The target is a Deinococcus response regulator with CheY-like receiver, AAA-type ATPase and DNA-binding domains.

Target sequence used: MRRVLLIEDHDADALLLVELLELVGADWQVEHVQTFAEAARCWPGGAFDVLLLDLDIPDGFGLEVLSRALLLAAGKPVVVLSGLANPEVAVSAVQLGARGYVVKGFGSVQQLMKLEEPLPMSGGG

Starting antibody Fv, numbered sequentially along its heavy (H:) and light (L:) chains: VH: QVQLVQSGAEVKKPGASVKVSCKAFGYTFTDYYIHWVRQAPGQGLEWVGWIYAYSGRTNYAQKFQGRVTMTRDTSISTAYMELSRLRSDDTAVYYCARNDQSTPSFDIWGQGTMVTVSS VL: DIQMTQSPSSVSASVGDRVTIACRASESVDNNFNWYQQRPGKAPQLLIYAASNLQSGVPSRFSGSGSGTDFTLTINSLQPEDFATYYCQQWFSPPVTFGGGTKLEIK

Predicted structure:
């Protein structure tokens, strides 16, 4: 079981990801928040394994919000979700410390599962 | 049992470089960031940056960009911080610290390494 | 950068007193905020994480409160071992920044 925190201000995009994970039988528990501030409140003590971050949310944008997310996650994986394939943003995100860059949509789960480094599983506690 | 052990005190001249080591014990080194924080005599705490032990990826405070290099050797569970072009105001105790991944904070600190830069 | 302003810079108090230390962030850090204790000649130690939660092993006479920009550390019934400098810290946005410290002197 992976405990995943998803920061995504569009409920439809969040729902699509959750439905796709269920369709492939992924053992992921997704907690969905719409802002970085909400994520900052629930990450401490939440025992999350992975942070999924949309770079365009009400209280943050681009590489600036990514750098805040990397600090929040404190060594646990941060994966960027984007509506568009953008090689320059993807390279910059990985150079800042993102584990990966995933394009939203029907292929997103395959991209998450193909990350070079296995995403951690929940250890409890 | 979890601990960080740092290299000994250093005395350097202005313009030189110093490399401080931080060896981890009692936990999986590659799962964590190692942060570096310094404290000038009689002064407060100043964050220098972090290194992710697994990937070697770094993030430095802007003040140190261009003068600091953080590295690690995963085979001996050791992080390093090198500061170049030393000046007298780099005189400080340099700490390494581990972050707690569940409660973002510095939960384990090294004992500190005094670096004295004397003209 | 987020500036962390502590007050007072020092305080003298007697054993048994209640002491309150304030910290203000220049912009909201929500609850991504910690308190550390540093005894003379020692590395800092975590006291309080996420604004109000005691770290394991910290005596219950310590408490933290606040969110957003205004935070408070309270020590009830001050003990001799509480002689130290206390630092607040934000973890909301890099660079990680600390307050200037509050030195607690016991009469």

All structures here are computed, so every effect on binding is a prediction rather than a measurement.

Would H:Tyr52 to Phe and L:Trp91 to Met, made together, be worth keeping? Yes, predicted binding improves, and this design becomes the incumbent, the base for further edits. H:Phe52 rests against target Gly75, which the tyrosine only grazed. L:Met91 keeps the contact with target Leu71 but loses tryptophan's hydrogen bond to its backbone. H:Tyr33 gains contact with target Leu70, while H:Arg57 and H:Asn99 lose hydrogen bonds to the target backbone. Better nonpolar fit may outweigh the lost bonds, though neither edit can be credited alone.

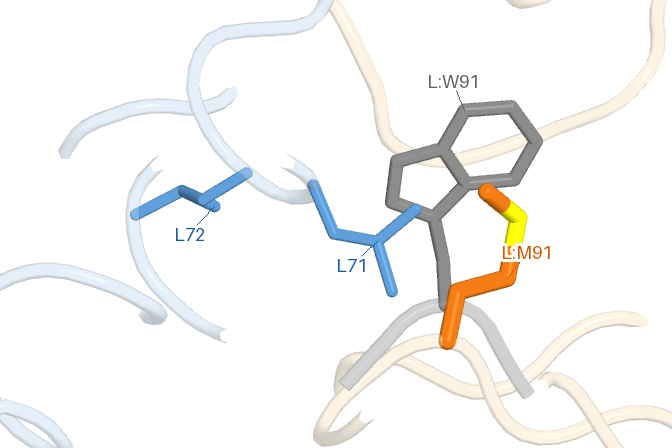
L:Trp91 to Met beside target Leu71 and Leu72, with the old side chain gray, the new one orange and target residues blue. Dashes in these pictures mark polar contacts in a single prediction; the text goes by what most predictions agree on, which may be fewer bonds.

Is L:Val96 to Met an improvement over the incumbent? No, it is predicted to be a large step backward. Valine sits against target Leu71, whereas the methionine design has no reliable bound structure. A longer side chain may crowd a spot suited to a compact one.

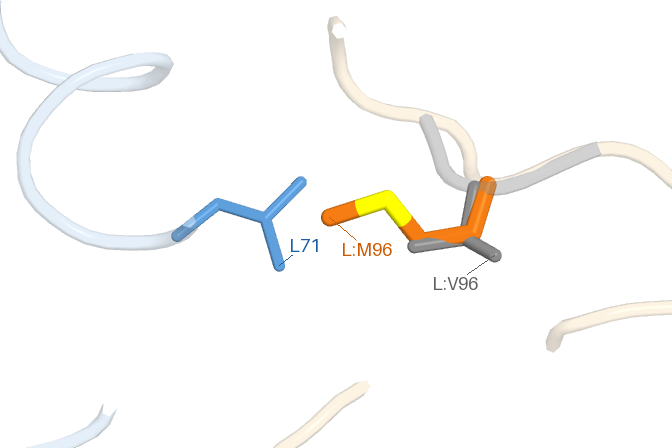
L:Val96 to Met, overlaid on the incumbent's pose near target Leu71.

Does H:Arg57 to Met with L:Pro94 to Glu raise, lower or preserve binding? The pair lowers predicted binding sharply. The arginine contacts target Gln95, and the proline lies against target Ser67, Arg68 and Leu71. The new contacts are uncertain, and either edit could be responsible.

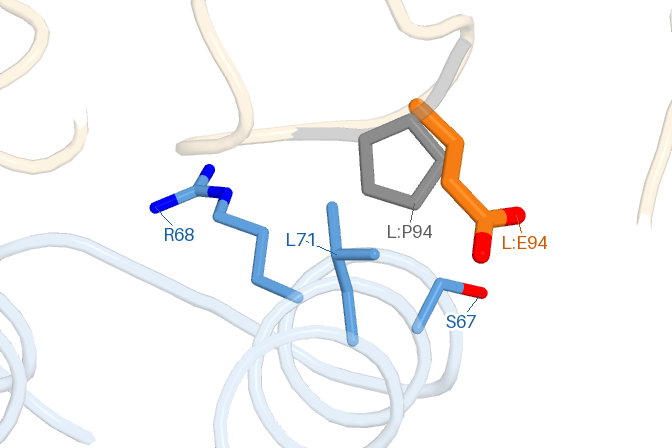
L:Pro94 to Glu, overlaid near target Ser67, Arg68 and Leu71.

If L:Met91 to Leu were adopted, would it be worth keeping? No, predicted binding declines steeply, leaving no dependable pose. Both residues are hydrophobic, so shape probably matters: leucine may not reach target Leu71 as the longer methionine and tryptophan do.

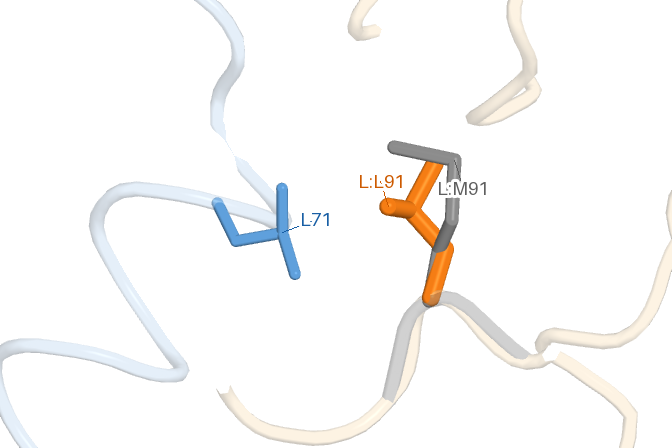
L:Met91 to Leu, overlaid near target Leu71.

Does H:Tyr33 to Asp improve on the incumbent? No, modelled binding is far worse. Tyrosine hydrogen-bonds to the backbone of target Leu70 and covers that residue, Ala74 and Gly75. The new design cannot be placed reliably, but aspartate is probably too short for that bond and brings charge to a largely nonpolar patch.

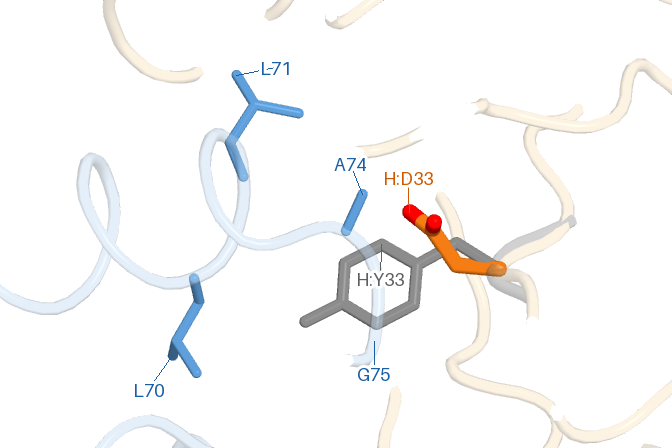
H:Tyr33 to Asp, overlaid near target Leu70, Ala74 and Gly75.

Does L:Pro94 to Ser strengthen, weaken or preserve binding? It greatly weakens predicted binding, and the pose becomes uncertain. Serine likely supplies neither proline's fit against target Ser67, Arg68 and Leu71 nor its stiffening of the CDR-L3 loop.

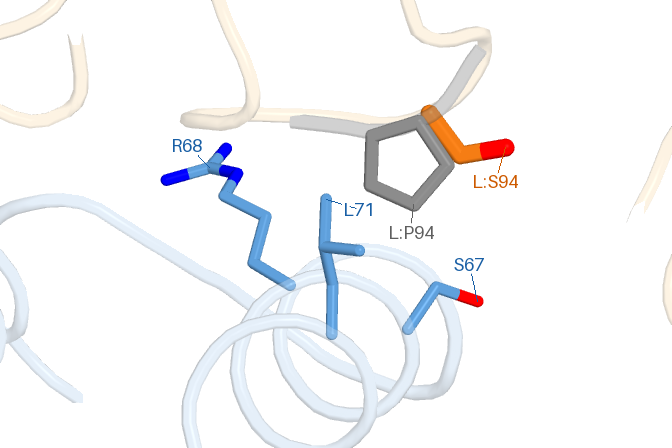
L:Pro94 to Ser, overlaid near target Ser67, Arg68 and Leu71.

Would L:Phe92 to His be worth adopting? No, expected binding falls a long way. Phenylalanine nestles against target Phe36, Ala40 and Arg68, while histidine yields no trustworthy complex. Its smaller, more polar ring plausibly makes a poor partner for the first two.

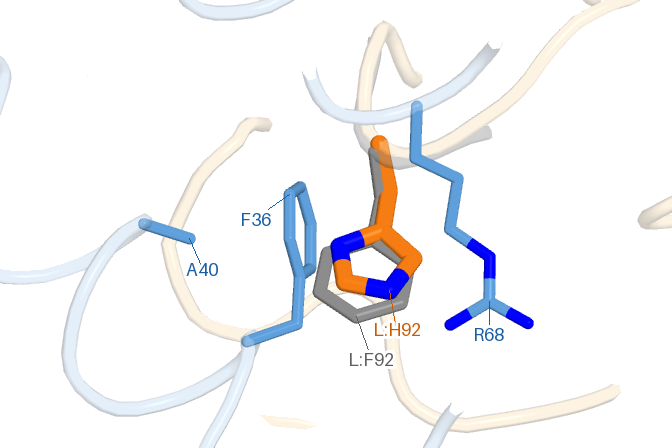
L:Phe92 to His, overlaid near target Phe36, Ala40 and Arg68.

Is the design combining H:Arg57 to Tyr and H:Asn99 to Leu better than the incumbent? No, it is a major predicted setback. The original residues touch target Gln95 and Ala74, respectively. Both replacements are more hydrophobic, but without a reliable structure the contacts cannot explain the loss or assign it to either edit.

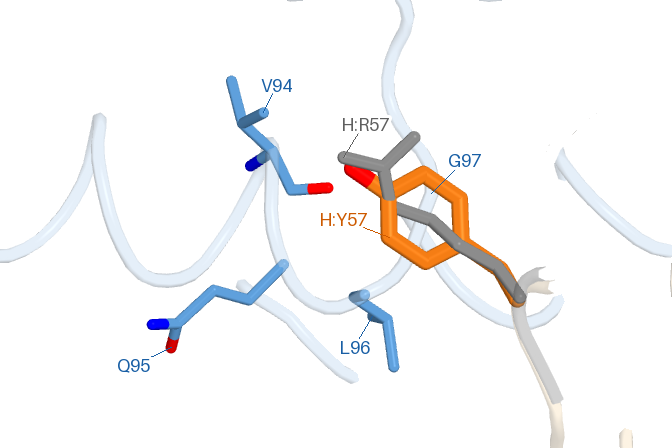
H:Arg57 to Tyr, overlaid near target Val94, Gln95 and Leu96.

Does H:Tyr33 to Trp raise, lower or maintain binding? It lowers computed binding severely, and no clear pose emerges. Like aspartate, tryptophan lacks the hydroxyl that can bond to the backbone of target Leu70, and its wider ring may fit poorly over target Ala74 and Gly75. Being aromatic seems insufficient here.

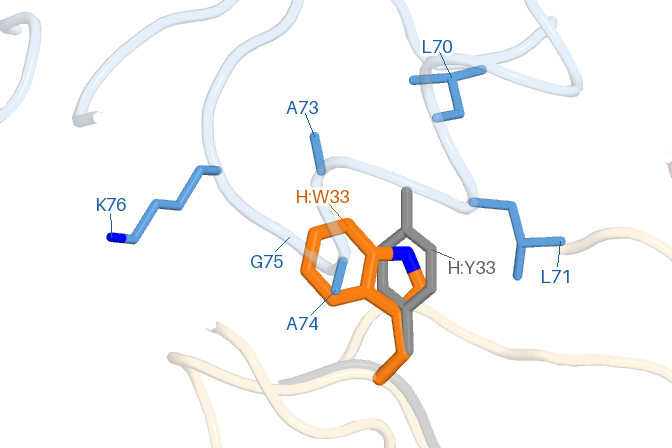
H:Tyr33 to Trp, overlaid near target Leu70, Ala74 and Gly75.

If H:Thr103 to Ile and L:Asp30 to Asn were adopted, would they be worth keeping? No, predicted binding drops heavily, and the new contacts are unresolved. The threonine only brushes target Pro44, while the aspartate forms a salt bridge with target Arg41. Neutral asparagine cannot keep that charge pairing, but isoleucine could also disturb the CDR-H3 loop.

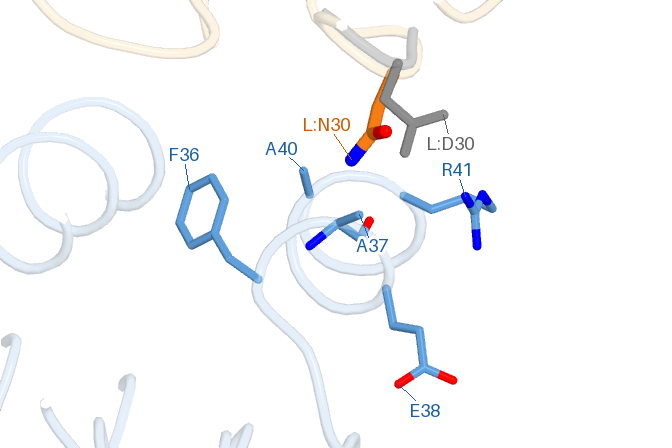
L:Asp30 to Asn, overlaid near target Ala37, Ala40 and Arg41.

Is L:Asn32 to Leu an improvement over the incumbent? Yes, it is a large predicted improvement, and this design becomes the incumbent. Asparagine hardly reaches target Ala40, Pro44 and Leu72, whereas leucine settles against Ala40 and Leu72, probably burying their nonpolar surface. H:Tyr33 loses its packing against target Leu70, as does L:Phe92 against target Ala40. L:Asp30 gains contact with target Ala37 and gives up its salt bridge, which therefore seems dispensable in this design.

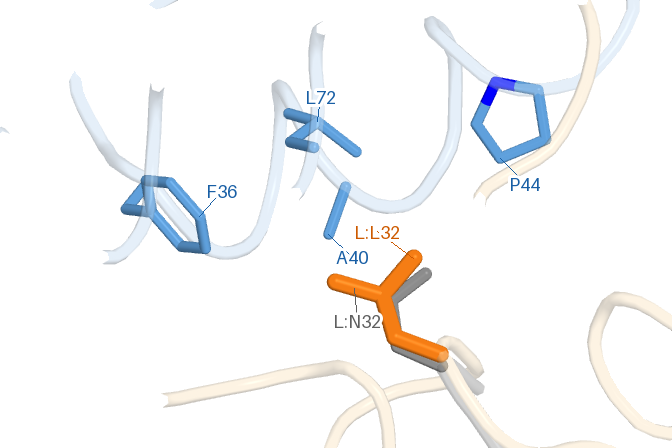
L:Asn32 to Leu beside target Phe36, Ala40, Pro44 and Leu72.

Does L:Pro94 to Glu on its own raise, lower or preserve binding? It lowers predicted binding drastically, with no secure pose. Glutamate might in principle pair with target Arg68, but like serine it removes the ring that lies against target Ser67, Arg68 and Leu71. Proline's shape and rigidity appear to matter more than a possible charge pair.

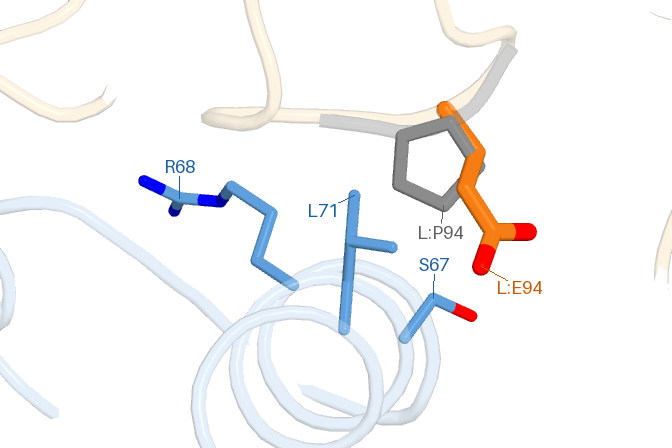
L:Pro94 to Glu, overlaid near target Ser67, Arg68 and Leu71.

Would L:Leu32 to His be worth keeping? No, modelled binding declines greatly, and the antibody's placement becomes doubtful. Histidine's rigid, polar ring presumably fits badly where leucine meets target Ala40 and Leu72.

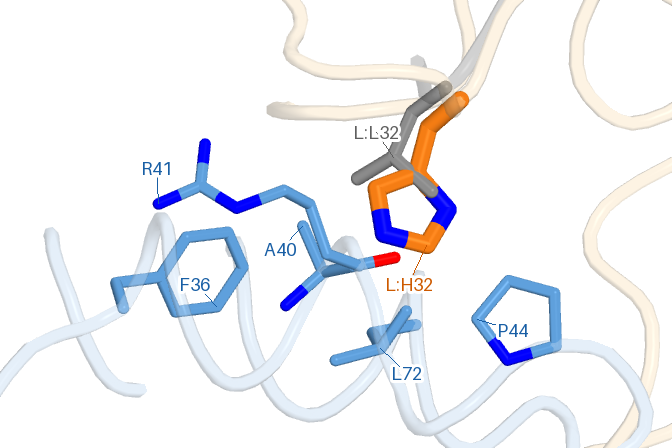
L:Leu32 to His, overlaid near target Phe36, Ala40 and Leu72.

Does H:Tyr54 to Glu improve on the incumbent? Yes, predicted binding is better, and the edit is carried forward. Tyrosine hydrogen-bonds to the backbone of target Leu119 and leans on that residue and Met121, whereas glutamate only skims Leu119. These contacts do not explain the gain, though they suggest that gripping the target's tail is unnecessary.

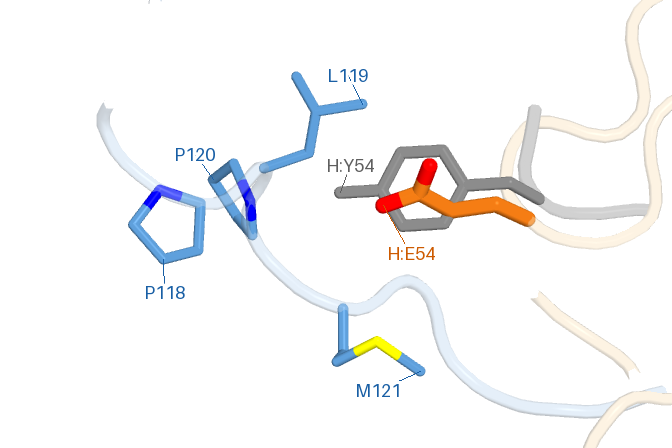
H:Tyr54 to Glu beside target Leu119 and Met121.

Does H:Asp100 to Thr with H:Gln101 to Trp raise, lower or preserve binding? The pair lowers predicted binding by a wide margin. Position H:100 still scarcely meets target Ala74, and H:101 still lies against target Lys76. Elsewhere, H:Trp50 gains contact with target Leu70 and Leu71, and H:Arg57 with target Gln95, but H:Tyr33 loses its hydrogen bond to target Leu70. That loss may outweigh the added packing, although the two edits' effects cannot be separated.

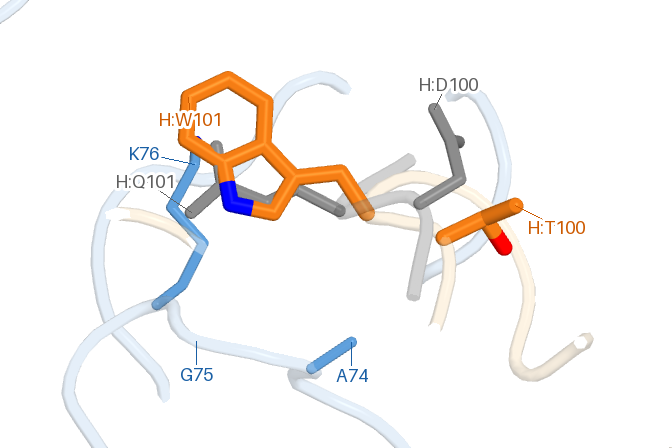
H:Asp100 to Thr and H:Gln101 to Trp beside target Ala74, Gly75 and Lys76.

The best design carries H:Tyr52 to Phe, H:Tyr54 to Glu, L:Asn32 to Leu and L:Trp91 to Met, and is predicted to bind far better than the start, with a confidently modelled interface.

Its sequence is: VH: QVQLVQSGAEVKKPGASVKVSCKAFGYTFTDYYIHWVRQAPGQGLEWVGWIFAESGRTNYAQKFQGRVTMTRDTSISTAYMELSRLRSDDTAVYYCARNDQSTPSFDIWGQGTMVTVSS VL: DIQMTQSPSSVSASVGDRVTIACRASESVDNLFNWYQQRPGKAPQLLIYAASNLQSGVPSRFSGSGSGTDFTLTINSLQPEDFATYYCQQMFSPPVTFGGGTKLEIK

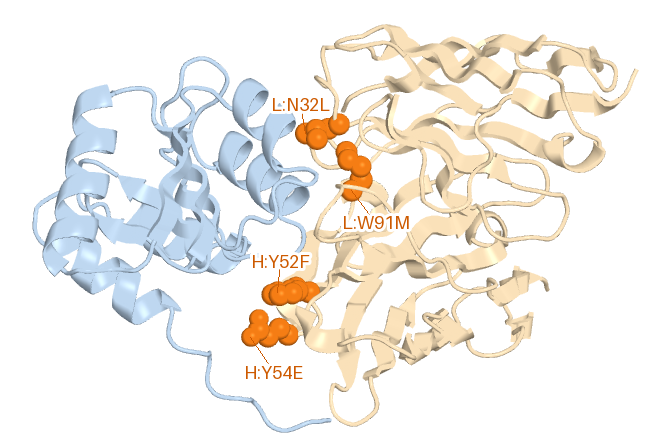
The final complex, with the target pale blue, the binder pale orange and side chains that differ from the start as orange spheres.

The predictions favor closely fitted nonpolar side chains against the target's helices. L:Leu32 covers target Phe36, Ala40 and Leu72, and L:Phe92 meets target Phe36 and Arg68. Flexible L:Met91, rigid L:Pro94 and compact L:Val96 surround target Leu71.

On the heavy chain, they favor H:Tyr33 with its hydrogen bond to the backbone of target Leu70, and glutamate over tyrosine at H:54. H:Phe52 on target Gly75, H:Gln101 on target Lys76, H:Pro104 on target Pro44 and Leu72, and a backbone hydrogen bond from H:Ser102 to target Gly45 also contribute contacts, though none is tested alone.

The predictions argue against polar or charged replacements at L:32, L:92 and L:94, and against aspartate or tryptophan at H:33. Even the hydrophobic swaps to leucine at L:91 and methionine at L:96 fare badly, so this target appears to demand a matching shape as well as matching chemistry.